# A minibinder for an Asl1-like glycosyl hydrolase domain

The target was the Asl1-like glycosyl hydrolase catalytic domain-containing protein from Anaerolineae.

Target sequence: MALEWGFQPVDPAAYTQLLSVAYRRAKEANPQVQVLGGALAPTLAPPGDEFALNDLDYLQGMLDAGAGDAMDGLAVHAYGWVYPPDDPPAPDVVNFRRTELVHQLLQENGYGDMPIHITEGGWNDHPRWTRAVKPGQRIEYTIQAYQMAQEWPWLESISLWAFRYPWPAKTYLDYFTFVTPDFIPKPIYEEVQRYAHGEIDK

Starting binder: MFRYNPDDNTIEEIAKLSKKVVALSLVALKEEDGKWTIELDVLLRKGKKRIYLFKEIENVEDKDVIKELEKLKEFVKKNYL

All structures and effects described here were computed, and none was confirmed by experiment.

## The binder's helix and fourth strand

The first mutant carried L69M, which was predicted to improve binding over the starting design. Neither leucine nor methionine at this position in the binder's helix made steady contact with the target, so the contacts did not explain the gain. This mutant became the baseline.

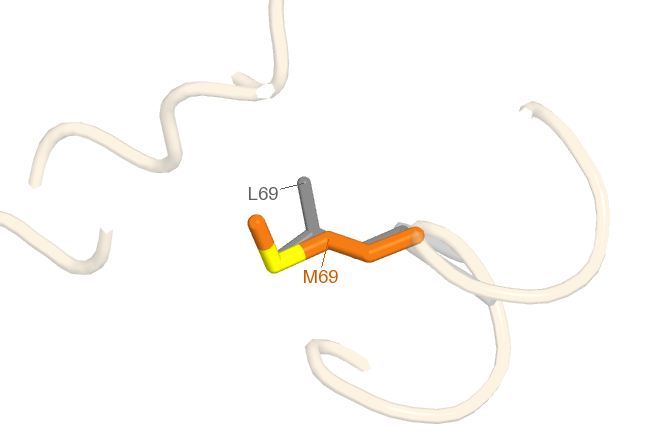
L69M is shown with no target residue near enough to draw, in the close-up colours of gray for the old side chain, orange for the new and blue for the target. Throughout, dashed lines are the polar contacts of just the one model drawn; the text follows the consensus of the predictions, so the two can differ.

Predicted binding for the R45N mutant was weaker than for the baseline. On the binder's fourth strand, Arg45 had formed a salt bridge with target Glu191 and rested against target Arg194, despite their like charges. The short, neutral asparagine hardly reached either, suggesting that the salt bridge and packing had outweighed the repulsion.

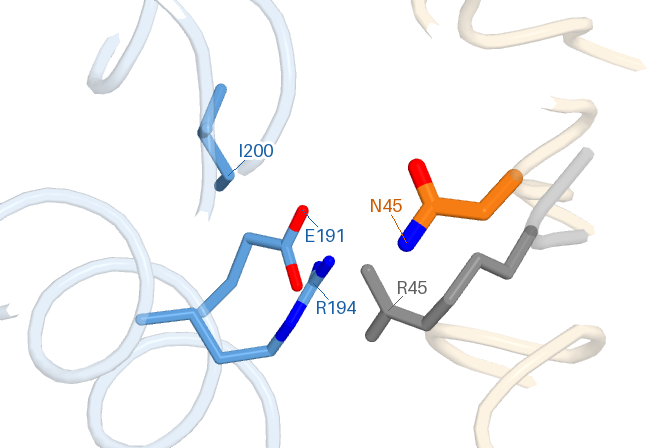
R45N is shown with target Glu191, Arg194 and Ile200.

L43D, on the same strand, brought a large predicted loss in binding. Leu43 had lain against target Ile139 and Glu140, whereas the mutant could not be placed on the target reliably. A carboxylate would probably be unwelcome beside both a hydrophobic side chain and another acid.

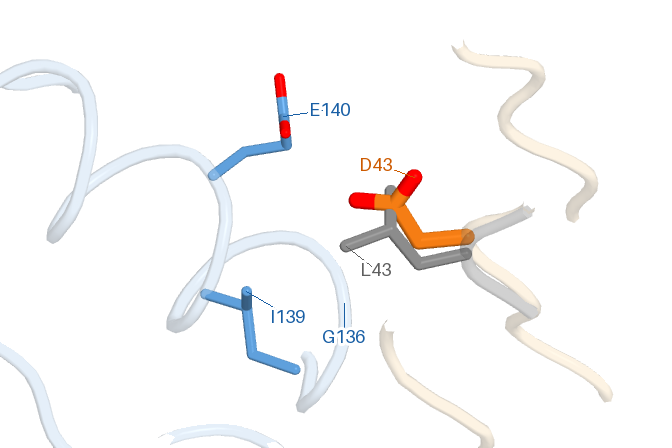
L43D, laid onto the baseline pose, is shown with target Gly136, Ile139 and Glu140.

## The surface around target Pro135 and Gly136

Y52F was expected to weaken the complex. Tyr52, on the binder's fifth strand, had covered target Gly136 and Gln137. Phenylalanine kept these contacts and also touched target Lys134, while binder Arg50 lost its packing against target Glu191. The hydroxyl may have suited this partly polar surface, although it had shown no hydrogen bond to the target.

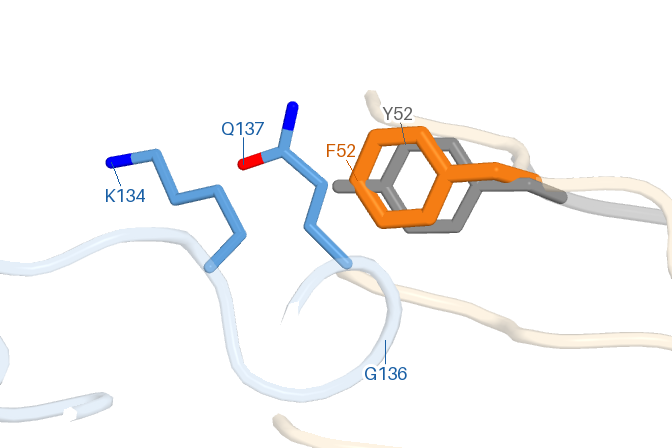
Y52F is shown with target Lys134, Gly136 and Gln137.

With A23I, the binder would probably hold the target more tightly. Ala23, on the third strand, had touched only target Pro187. Isoleucine also reached target Pro135 and Ile139, apparently filling a hydrophobic space that a methyl group could not. Its branched side chain also suits a β-strand. The binder with both L69M and A23I became the baseline.

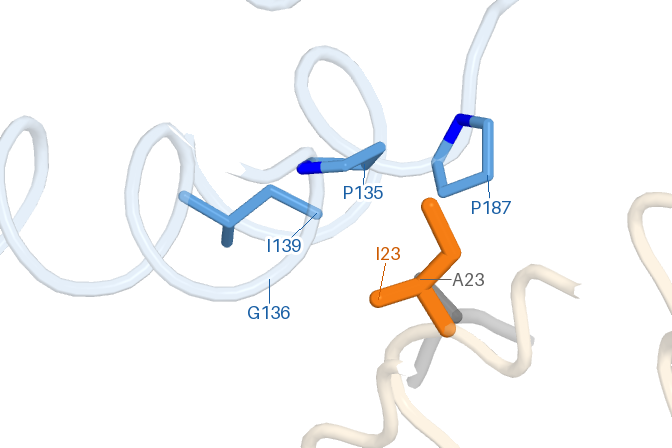
A23I is shown with target Pro135, Gly136, Ile139 and Pro187.

## The edges of the interface

The D8L mutant had a lower predicted affinity than the baseline. In a binder loop, Asp8 had hydrogen-bonded to target His126. Leucine kept the backbone hydrogen bond to target Arg128 and leaned on His126 and Pro127, but this packing seemed a poor exchange for the polar contact. The binder's third strand also shifted: Val22 and Ile23 left target Ile139, and Leu24 met it instead.

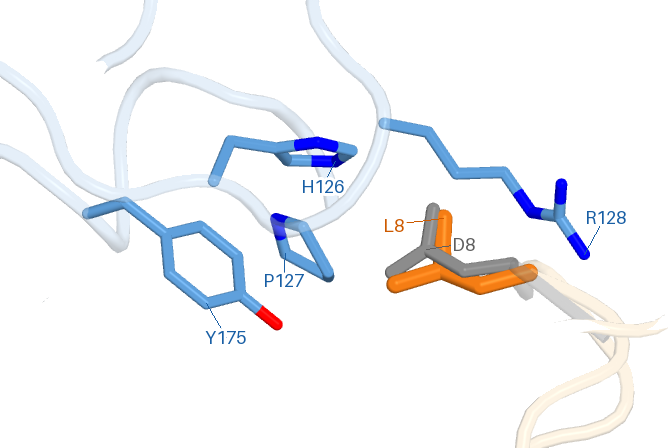
D8L is shown with target His126, Pro127, Arg128 and Tyr175.

For K16P, the predicted consequence was a loss of affinity. Lys16, in another binder loop, had formed a salt bridge with target Glu190, whereas proline made no lasting contact. Removal of the charge was the simplest explanation, though proline may also have constrained the loop.

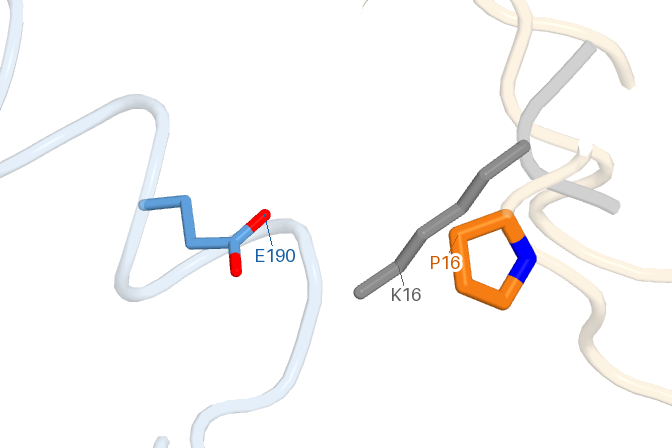
K16P is shown with target Glu190.

F54Y was expected to loosen the complex. Both rings packed against target Lys134 from the binder's fifth strand, so the added hydroxyl gained no evident partner. Binder Val22 and Ile23 again lost touch with target Ile139, which may have mattered more than the local change.

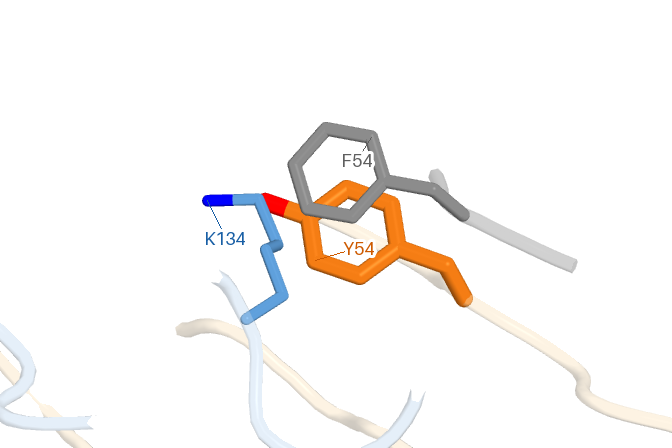
F54Y is shown with target Lys134.

## The target loop at Pro127 and Arg128

With L29F, binding would probably be severely compromised. Leu29, on the binder's third strand, had fitted against target Pro127 and Arg128, but phenylalanine retained only Arg128. The larger, flat ring apparently matched this loop less well than a branched aliphatic side chain.

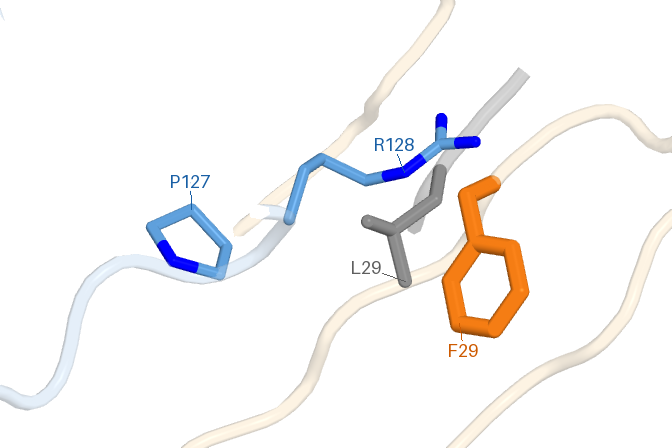
L29F is shown with target Pro127 and Arg128.

Modelled binding for the N9E mutant fell far below the baseline. Asn9, on the binder's second strand, had made a backbone hydrogen bond with target Arg128, whereas glutamate had no steady contact. Binder Asp8 also lost its bonds to target His126 and Arg128, and binder Lys16 its salt bridge. Placing another acid beside Asp7 and Asp8 may have distorted this part of the binder.

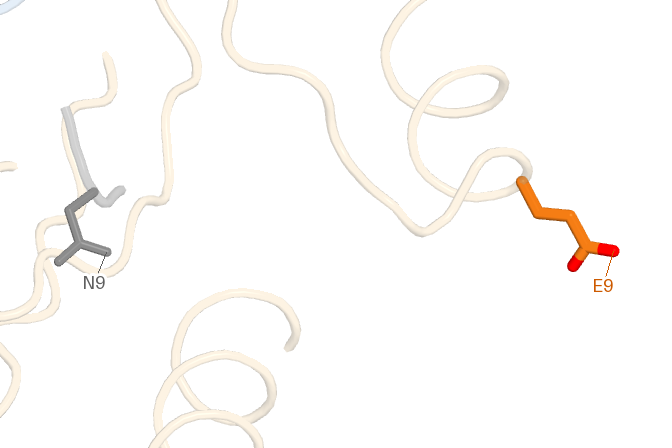
N9E is shown with the old binder laid onto the new pose and no target residue near enough to draw.

## The fourth strand opposite target Lys134

D41M led to a large drop in computed binding. Binder Asp41 had packed against target Lys134 and Pro135 and accepted a hydrogen bond from the backbone of Gly136. The mutant had no dependable bound arrangement. Methionine is longer and a poor hydrogen-bond acceptor, so it probably could not serve this close polar site.

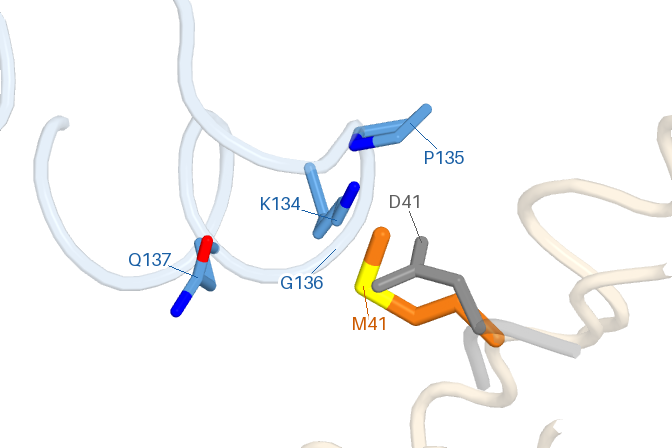
D41M, laid onto the baseline pose, is shown with target Lys134, Pro135, Gly136 and Gln137.

E39D was expected to weaken the complex greatly. Binder Glu39 had formed a salt bridge with target Lys134, but aspartate, shorter by one methylene, made no stable contact. The third strand also shifted against the target. Reach therefore seemed to matter as well as charge.

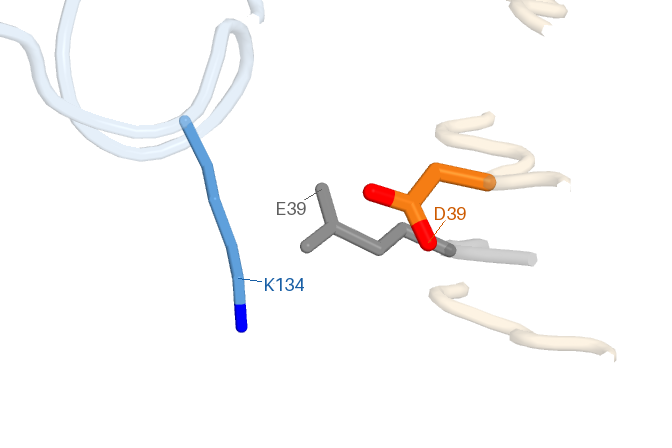
E39D is shown with target Lys134.

## The second, third and fifth strands and a binder loop

E12S would probably leave binding about the same. Glu12, on the binder's second strand, had only grazed target Pro127 and Tyr175, and serine made no steady contact. Binder Asp8 lost its hydrogen bond to target His126 but gained packing on Arg128, so that bond alone was unlikely to explain the D8L result. The baseline kept Glu12.

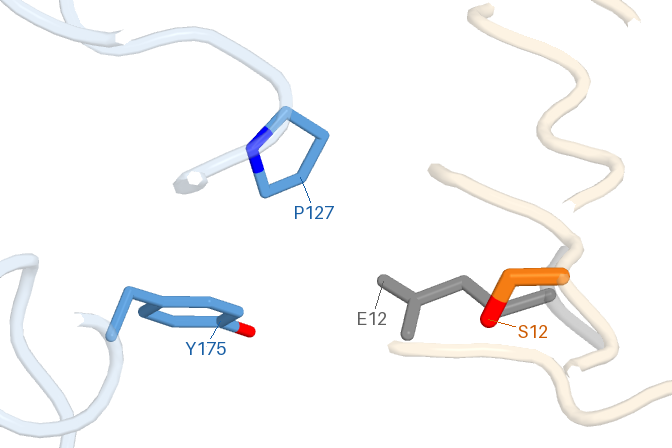
E12S is shown with target Pro127 and Tyr175.

The K30N mutant was predicted to bind far more weakly than the baseline. Both lysine and asparagine made a backbone hydrogen bond with target Arg128, so the local contact did not explain the loss. Farther along the binder's third strand, Val22 and Ile23 gave way to Leu24 at target Ile139. Asparagine, which favors β-structure less, may have unsettled the strand.

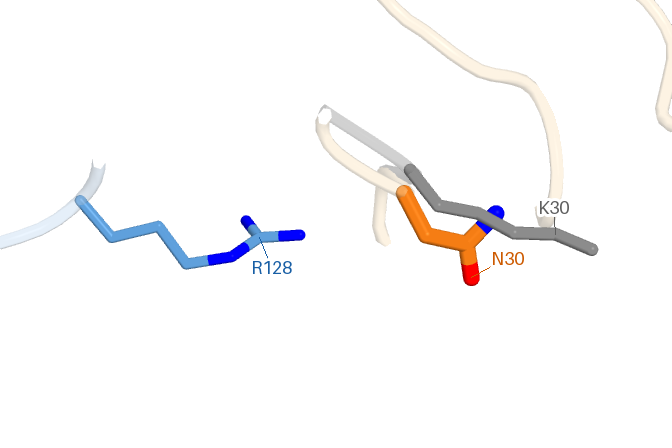
K30N is shown with target Arg128.

Y52E produced a large loss in predicted affinity. Glutamate still touched target Gly136 and traded packing on Gln137 for a hydrogen bond to its backbone. However, binder Asp41 lost its packing on target Lys134 and Pro135, and binder Leu43 left target Glu140. Together with Y52F, this suggested that the site preferred both the ring and the hydroxyl of tyrosine.

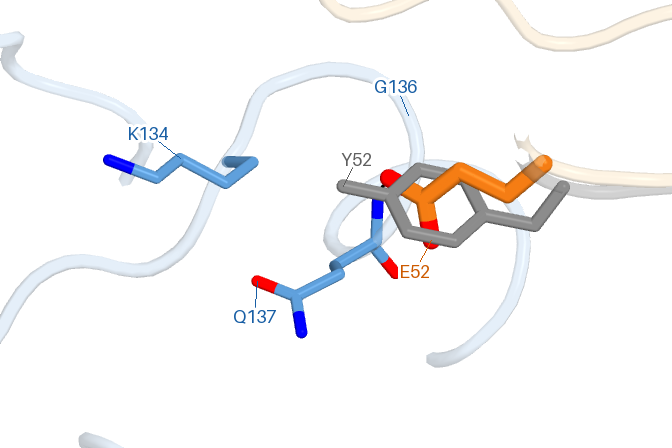
Y52E is shown with target Lys134, Gly136 and Gln137.

D7Y was expected to make the complex much weaker. Asp7, in a binder loop, had only brushed target Lys170, whereas tyrosine packed against it. Binder Val22 and Ile23, however, lost target Ile139. The added contact may have come at the expense of the overall fit, or the negative charge near the lysine may have been useful.

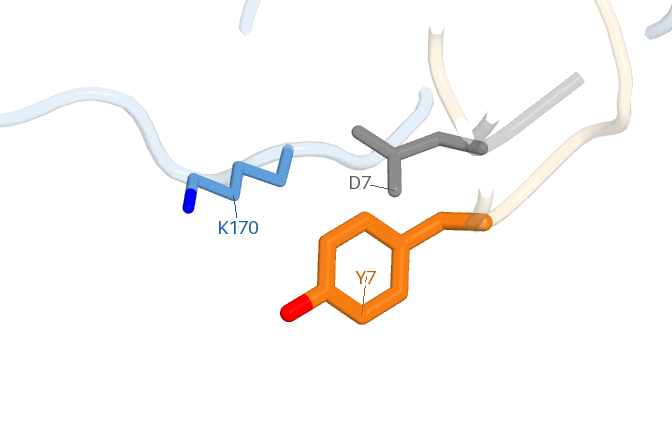
D7Y is shown with target Lys170.

With I14M, binding would probably be reduced. Ile14, on the binder's second strand, had made only glancing contact with target Pro187, and methionine made none that persisted. Binder Val22 and Ile23 again left target Ile139, hinting that isoleucine helped support the sheet.

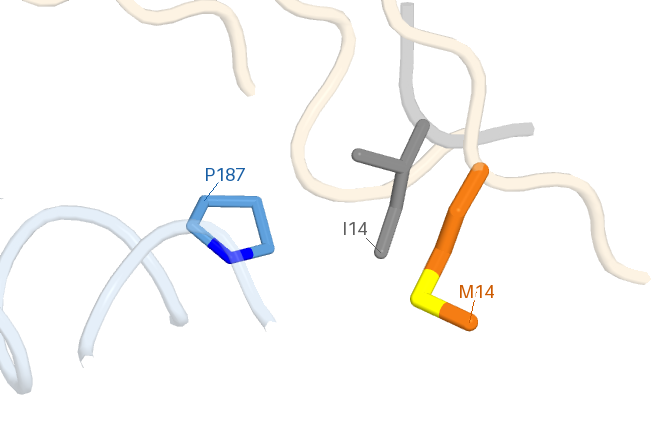
I14M is shown with target Pro187.

## What the target wants from a binder

The best design carried L69M and A23I. It was predicted to bind far better than the starting design, and its interface was modelled with confidence.

Final binder: MFRYNPDDNTIEEIAKLSKKVVILSLVALKEEDGKWTIELDVLLRKGKKRIYLFKEIENVEDKDVIKEMEKLKEFVKKNYL

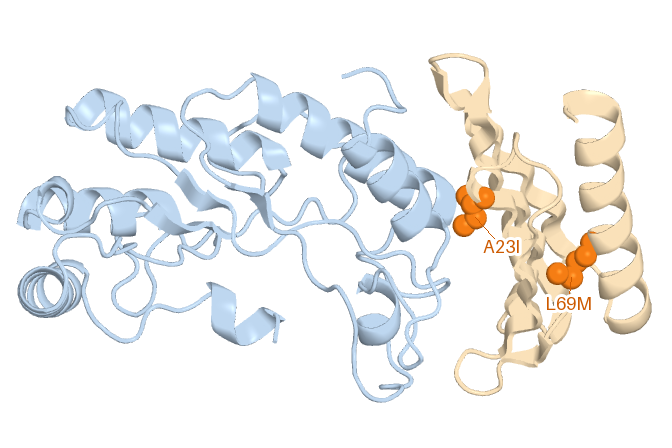
The final complex is shown with the target in pale blue, the binder in pale orange and the changed side chains, Ile23 and Met69, as orange spheres.

The predictions favored a hydrophobic center, with binder Val22, Ile23 and Leu43 against target Ile139, and Ile23 also reaching Pro135 and Pro187. Around it, they favored precisely sized polar residues: binder Asp41 at the backbone of target Gly136, and binder Glu39, Arg45 and Lys16 opposite target Lys134, Glu191 and Glu190, respectively. Binder Arg50 also paired with target Glu140, although it was never substituted.

Among the aromatic positions, tyrosine was preferred at binder position 52 and phenylalanine at 54. At the target's Pro127–Arg128 loop, the models favored binder Leu29 for packing and Asp8, Asn9 and Lys30 for backbone hydrogen bonds. Met69 was preferred for reasons that remained unclear.

The predictions argued against acids at binder positions 9, 43 and 52, larger side chains at 7, 29 and 41, and shortening the partners of salt bridges. Even conservative substitutions fared worse when accompanied by a shift of the third strand at target Ile139.